Tuning a minibinder against a bacterial DUF1993 protein

A tyrosine sits on a helix of the target, a DUF1993 domain-containing protein from Pseudomonadota, among alanines, lysines and glutamates and next to a loop bearing proline and histidine. An 87-residue minibinder is modelled with its first and third helices against this site. Every structure and binding outcome here comes from prediction, and nothing has been measured.

Target sequence: MAFTIYDASIPMMVRMLQNLSSILDKAAAHAAAKGIQPATMIESSLAPDMFNLARQVQSAADAAKAGAARLSGEVPPSHADTETTFDELKGRIAKVIAYVESFTPEQINAGGERSITIPARGEPHVFKNGGDYLTQFLIPNFFFHVTTAYGLVRQQGVEIGKMTYLTGV

Starting binder sequence: NRNFSPEARRNLRRLRRLLRRAEEALRMSPHLSPGNLAEGLRQIREAFESAVRRGGTSEATRDARGAIRRVLAAAMSAGASSSSDDD

In silico complex, binder last:
């Protein structure tokens, strides 16, 4: 069986979003155990000009949502950035996982030949095909946000490591 | 007594898994009113049952996936939209 656009995108992003949800569980348990207010962790950032943990999780989920929609030739639905708790962030992740899994492999793979346009500062950016979109934007962008979210949780003292990031345990 | 092909059985198992994920996701959406939650759950369950009535074919299950996707998209879009871009 040939390795496809679908194989490189949906199952991988779903697994990483599930792992991210597990990381949020561990963060919530740590906050409860240490008497830390969840908002302290959720509103933390690596730098004043970087997104806080809530925004990193929202951005990771949005990247997967938009990726699935664009590869399938659909317009990504809007998703308001309203979450303020760990449970709400997990709910966002759960909705995105179900949304991206609703596309068939055939629908995702059709994006390999399609030109894909994303909004950008100034003029929209155009990828000539789904392969370029996947490798030049979707994958790096998705992992940037998942990894930064991991780093913020780790920086707050939660006992997670690379294995947690890779497997959810 | 229904006699689904191996392909139809696989299609319906995958669709059932999607249904369960969608139900969980809708229940984890506190901004949905009880009426909207009940209607969303009804719609995705009917989509599944329609696929079963249509024999679990690839076409039937694809249609059900589309219906479930539209309910999830509506749940996402219920409030003002704000997409987080690259930092």

Each candidate alters the working design, the best binder so far, and is compared with it. Changed residues always belong to the binder.

1. Met76, on the third helix, nestles among the target's Lys65, Pro77, His79, Lys95, Val96 and Tyr99, while loop residue Ser81 has no lasting contact. What do Met76Tyr and Ser81Leu do? The pair is computed to be strongly unfavorable, and the model finds no reliable binding arrangement. A rigid ring may not fit where flexible methionine does, though either change could be responsible.

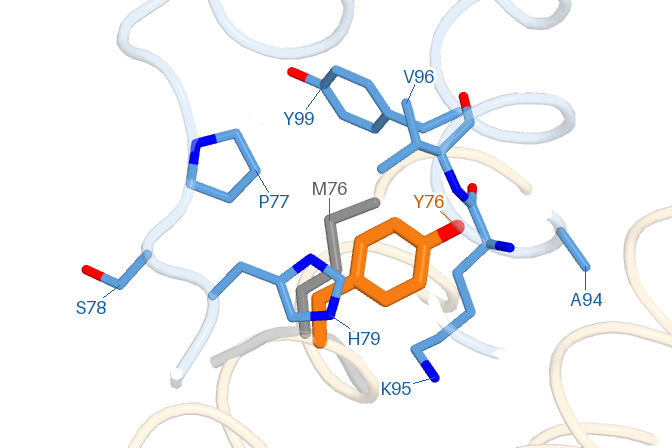
Met76Tyr overlaid on the earlier pose near the target's Pro77, His79 and Tyr99, with the old side chain gray, the new one orange and target residues blue. The close-ups each come from a single predicted structure, whose polar contacts are dashed; a bond that most other predictions lack is treated as absent in the text.

2. Leu72, also on the third helix, rests against the target's Ala98. How does Leu72Tyr fare? This candidate is far less likely to bind, by the model, and its placement is uncertain. Alanine lets a helix approach closely, so the gap probably suits leucine better than a long, polar-tipped ring.

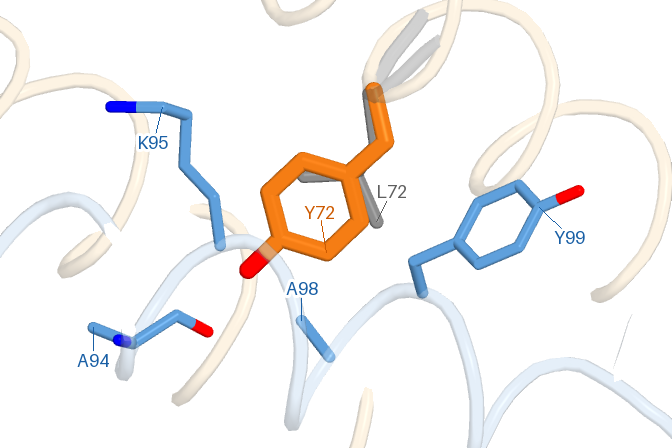
Leu72Tyr overlaid on the earlier pose near the target's Ala98 and Tyr99.

3. Met76Thr alters the side chain lying between the target's helix and its Pro77 loop, and Ser82Lys alters a tail residue with no regular partner. What follows? The result is computed to be very unfavorable, with no dependable complex. Short, branched threonine may leave the hollow unfilled, although the lysine's share is unknown.

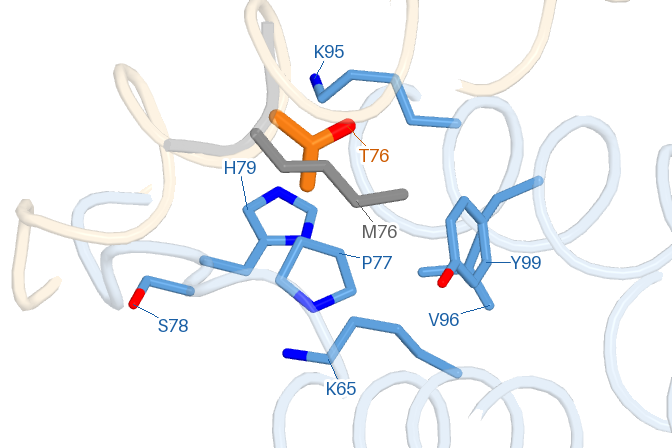
Met76Thr overlaid on the earlier pose among the target's Lys65, His79, Val96 and Tyr99.

4. Ala25, on the first helix, lies against the target's Ala94 and Lys95, and His31, in the following loop, has no settled contact. What comes of Ala25Trp with His31Tyr? By the model, binding becomes much less likely, and no convincing arrangement emerges. Tryptophan plausibly pushes the helices apart, but it is not tested alone.

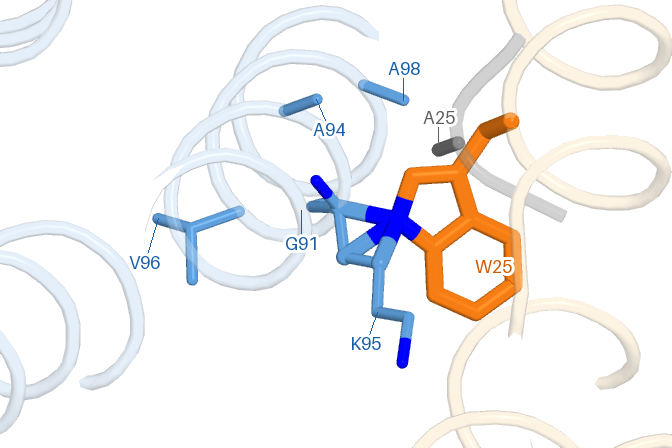
Ala25Trp beside the target's Ala94, Lys95 and Ala98.

5. Neither His31 nor Ser81 holds on to the target. What happens with His31Asp and Ser81Asp? The pair is computed to be favorable, and this becomes the working design. Asp31 forms a salt bridge with the target's Lys95, while Asp81 stays unengaged. The binder's Arg21 gains the target's Ala98, and its Met28 trades the target's Gly91 for Ala94. The new charge pairing is the likeliest explanation, though the two changes are never separated.

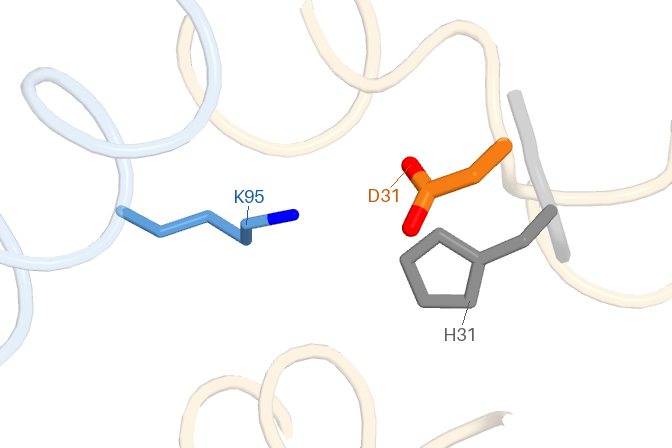
His31Asp with the target's Lys95.

6. Arg65, on the third helix, donates a hydrogen bond to the backbone of the target's Glu101, and Asp85, in the tail, sits near the like charges of the target's Asp62 and Asp81. How do Arg65Phe and Asp85Asn compare? This candidate is less likely to bind, by the model. Phe65 lies against the target's Ser102 but cannot make the hydrogen bond, Asn85 only grazes the surface, and the binder's Ser29 loses its hydrogen bond to the target's Lys95. These losses may outweigh any relief from repulsion.

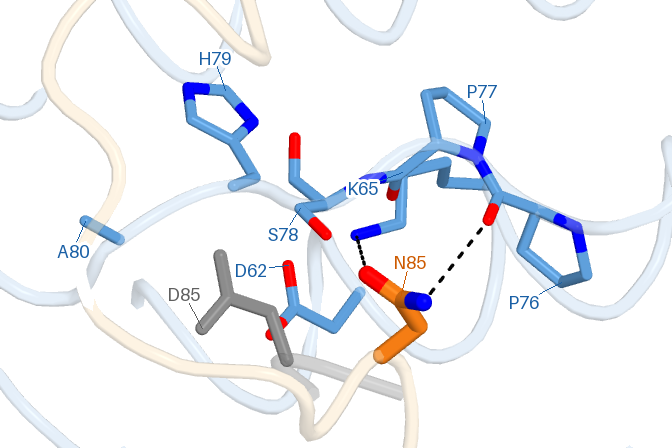
Asp85Asn near the target's Asp62, Lys65 and Ser78.

7. Arg69, on the third helix, forms a salt bridge with the target's Glu74, hydrogen-bonds to the side chain and backbone of Ser102, and leans on Tyr99 and Phe103. Nearby Ala75 just brushes the target's Lys95. What is the effect of Arg69Gln with Ala75Pro? It is computed to be highly unfavorable, leaving no trustworthy pose. Glutamine lacks arginine's charge and reach, and proline disrupts helices, so either could account for it.

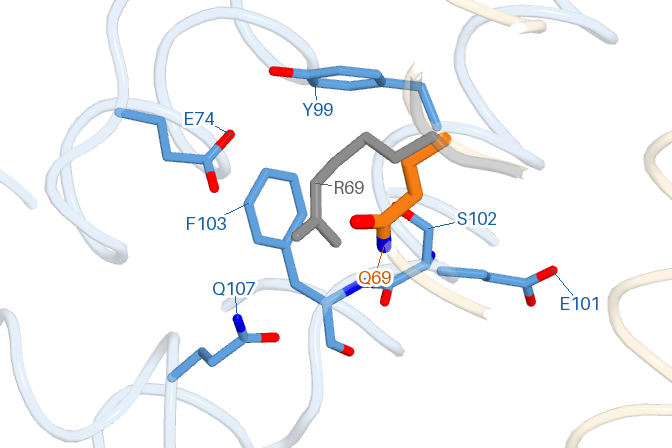
Arg69Gln overlaid on the earlier pose near the target's Glu74, Tyr99 and Ser102.

8. Arg69Met alone replaces that same partner of the target's Glu74 and Ser102. How does a long, nonpolar side chain do here? The model makes binding far less likely and cannot place the binder with confidence. Methionine can pack against aromatic rings, so the loss suggests that arginine's charged, hydrogen-bonding tip is what matters.

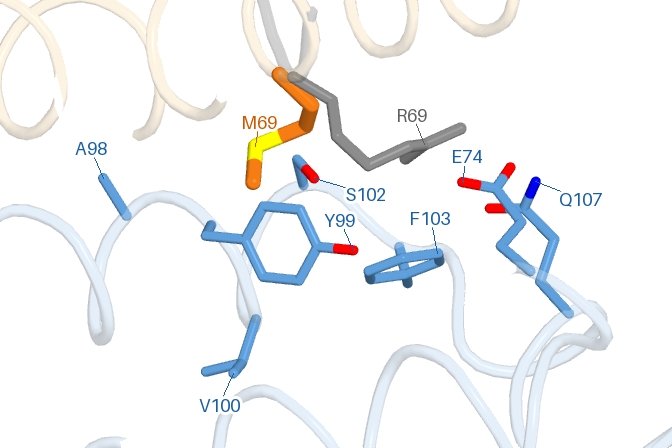
Arg69Met overlaid on the earlier pose near the target's Glu74, Ser102 and Phe103.

9. Leu72Asp puts a small acid in place of the leucine touching the target's Ala98. Where does that lead? The change is computed to be severely unfavorable, with no well-defined complex. Burying a charge against alanine is probably costly. Taken with the tyrosine result, this points to a need for a medium-sized, nonpolar side chain.

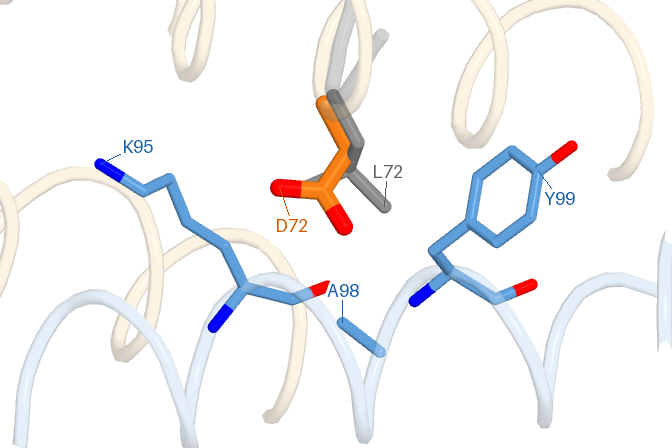
Leu72Asp overlaid on the earlier pose near the target's Lys95, Ala98 and Tyr99.

10. Pro30, in the loop after the first helix, touches the target's Glu88. What does Pro30His bring? The candidate is more likely to bind, by the model, and takes over as the working design. His30 lies against the target's Asp87 as well as Glu88. The binder's Met28 regains the target's Gly91, while its Ser29 now rests on Lys95 without a hydrogen bond. A polar ring may suit this acidic edge better than proline.

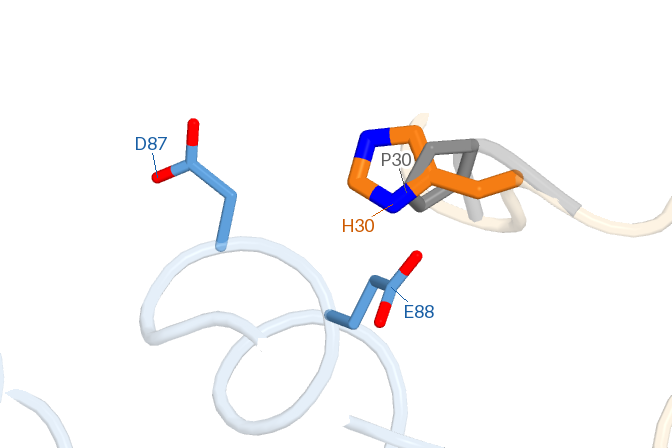
Pro30His beside the target's Asp87 and Glu88.

11. Met76 contacts the target's Pro77, His79, Lys95, Val96 and Tyr99, and its neighbor Ser77 hydrogen-bonds to the backbone of the target's Ser78. What about Met76Gly with Ser77Thr? Together they are computed to be strongly unfavorable, and no credible pose remains. Glycine would empty the hollow and loosen the helix. Each Met76 replacement comes with a second change, but their shared outcome suggests that methionine's fit is important.

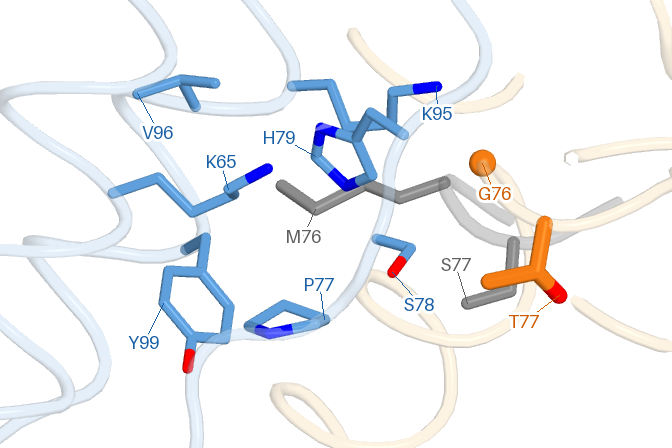
Met76Gly and Ser77Thr near the target's Ser78, His79 and Tyr99.

12. Arg21, on the first helix, pairs with the target's Glu101 and lies along Ile97 and Ala98, while Ala22 scarcely meets that same Ala98. How do Arg21Glu and Ala22Pro turn out? Binding is much less likely, by the model, with the binder's position unresolved. Glutamate would turn attraction into repulsion and proline could kink the helix, and the two effects cannot be told apart.

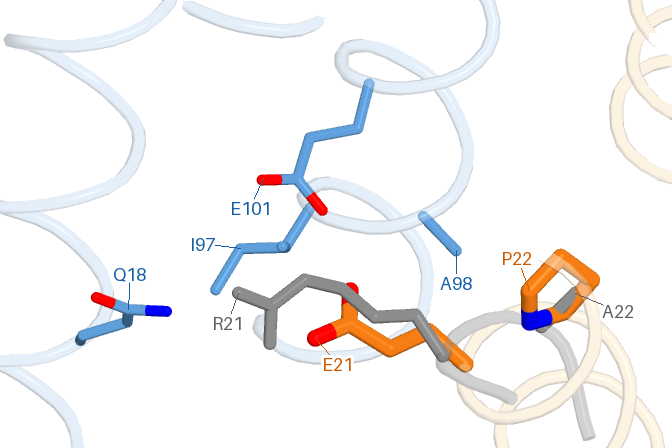
Arg21Glu and Ala22Pro near the target's Ile97, Ala98 and Glu101.

13. Met28, on the first helix, covers the target's Lys90, Gly91 and Ala94, and the binder's terminal Asp87 skims the target's Phe51 and Phe137. What do Met28Tyr and Asp87Tyr achieve? The pair is computed to be roughly neutral, so the working design stays. Tyr28 keeps only the target's Gly91, while Tyr87 settles against its Ile118, His125, Phe127 and Phe137. A loss at one end may cancel a gain at the other, or neither may matter much.

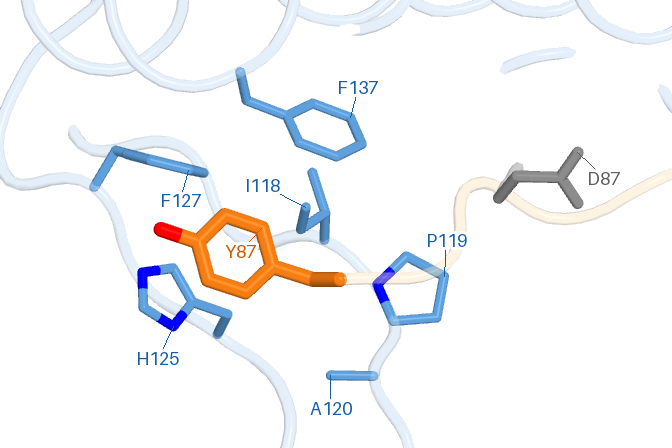
Asp87Tyr near the target's Ile118, His125, Phe127 and Phe137, with the old binder overlaid on the new pose.

14. Arg65 bonds to the backbone of the target's Glu101 and touches Ser102, while Ser83, in the tail, hardly reaches the target's Asp81. What results from Arg65Tyr and Ser83Asp? The model rates this candidate less likely to bind. Tyr65 contacts the target's Ser102 and Thr104 without the backbone bond, Asp83 makes only glancing contact, and the binder's Arg69 loses a hydrogen bond to Ser102. As with phenylalanine, a ring seems a poor substitute for arginine, though neither ring is tested alone.

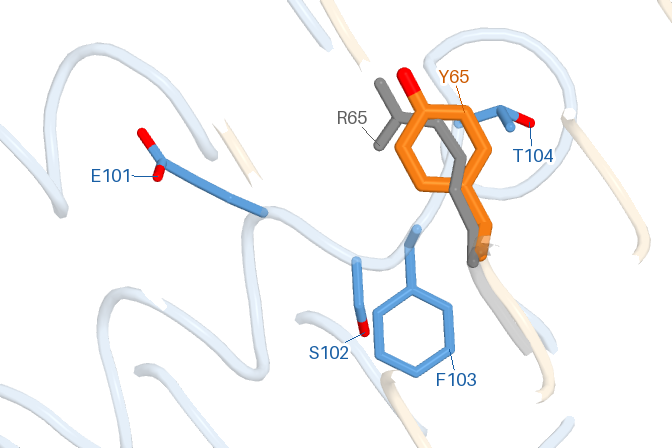
Arg65Tyr near the target's Glu101, Ser102 and Thr104.

15. Asn36, on the second helix, has no consistent target partner, and Ser77 hydrogen-bonds to the backbone of the target's Ser78. How do Asn36Gln and Ser77Glu fare? They are computed to be favorable and are carried into the working design. Gln36 stays off the target, while Glu77 gives up the hydrogen bond and lies against the target's Pro77 and Ser78. The binder's His30 leaves the target's Asp87 for Thr82 and Glu83, and its Met76 regains Lys65. Broader packing may help, but those two shifts also occur in neutral candidate 13, so the contacts do not fully explain the gain.

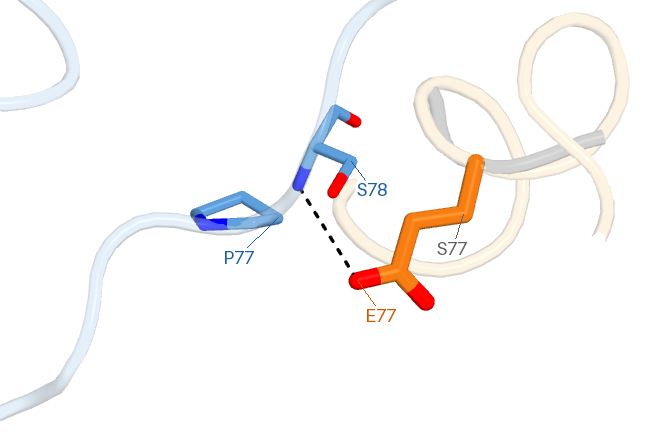
Ser77Glu beside the target's Pro77 and Ser78.

16. Arg62, on the third helix, makes no persistent contact with the target. What does Arg62His do? By the model, binding is about as likely as before, and the change is not kept. His62 hydrogen-bonds to the target's Gln107, and the binder's Met28 picks up Ala94. An exposed hydrogen bond competes with water, which may explain why it adds so little.

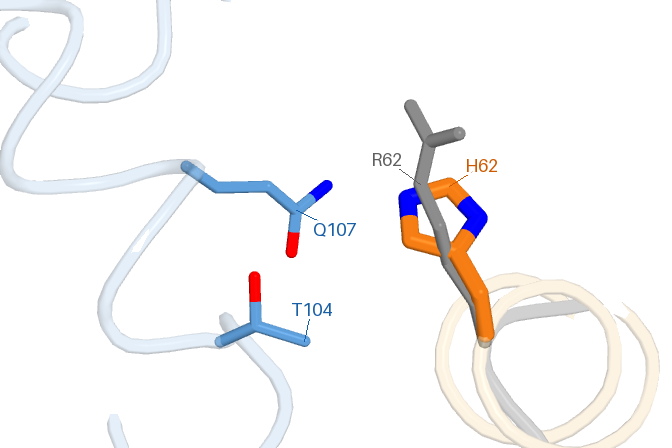
Arg62His near the target's Thr104 and Gln107.

The best design overall is candidate 15, carrying Pro30His, His31Asp, Asn36Gln, Ser77Glu and Ser81Asp. It is far more likely to bind than the starting design, by the model, and its interface is predicted with confidence.

Final binder sequence: NRNFSPEARRNLRRLRRLLRRAEEALRMSHDLSPGQLAEGLRQIREAFESAVRRGGTSEATRDARGAIRRVLAAAMEAGADSSSDDD

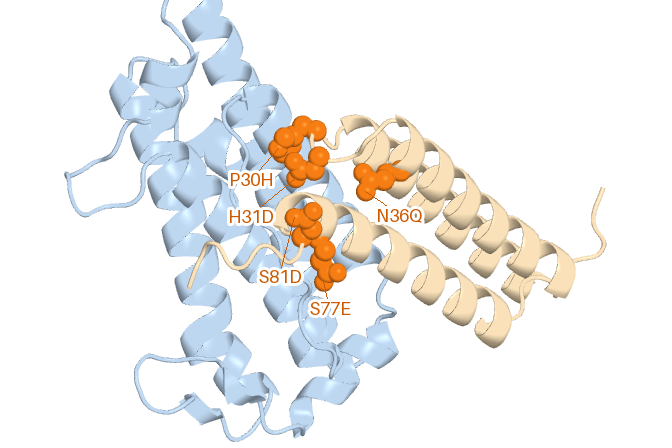
The final complex, with the target pale blue, the binder pale orange and side chains that differ from the start shown as orange spheres.

The predictions favor a binder that keeps its helical core. The clearest evidence is for Arg69, with its charged tip on the target's Glu74 and Ser102, and for nonpolar Leu72 over the target's Ala98 and Tyr99. Paired changes also support a long, flexible Met76 in the hollow beside the target's Tyr99, a small Ala25 against its Ala94 and Lys95, and Arg21 and Arg65 facing the side chain and backbone of its Glu101, respectively.

The predicted gains lie at the rim, with polar side chains. The binder's His30 sits along the target's acidic edge, and its Glu77 lies against the target's Pro77 loop. Its Asp31 first pairs with the target's Lys95, though in the final model it hydrogen-bonds to Thr82 instead. The predictions argue against bulky rings or buried acids in the core, shortening Met76, stripping the interface arginines of their positive charge, and probably prolines within the contacting helices.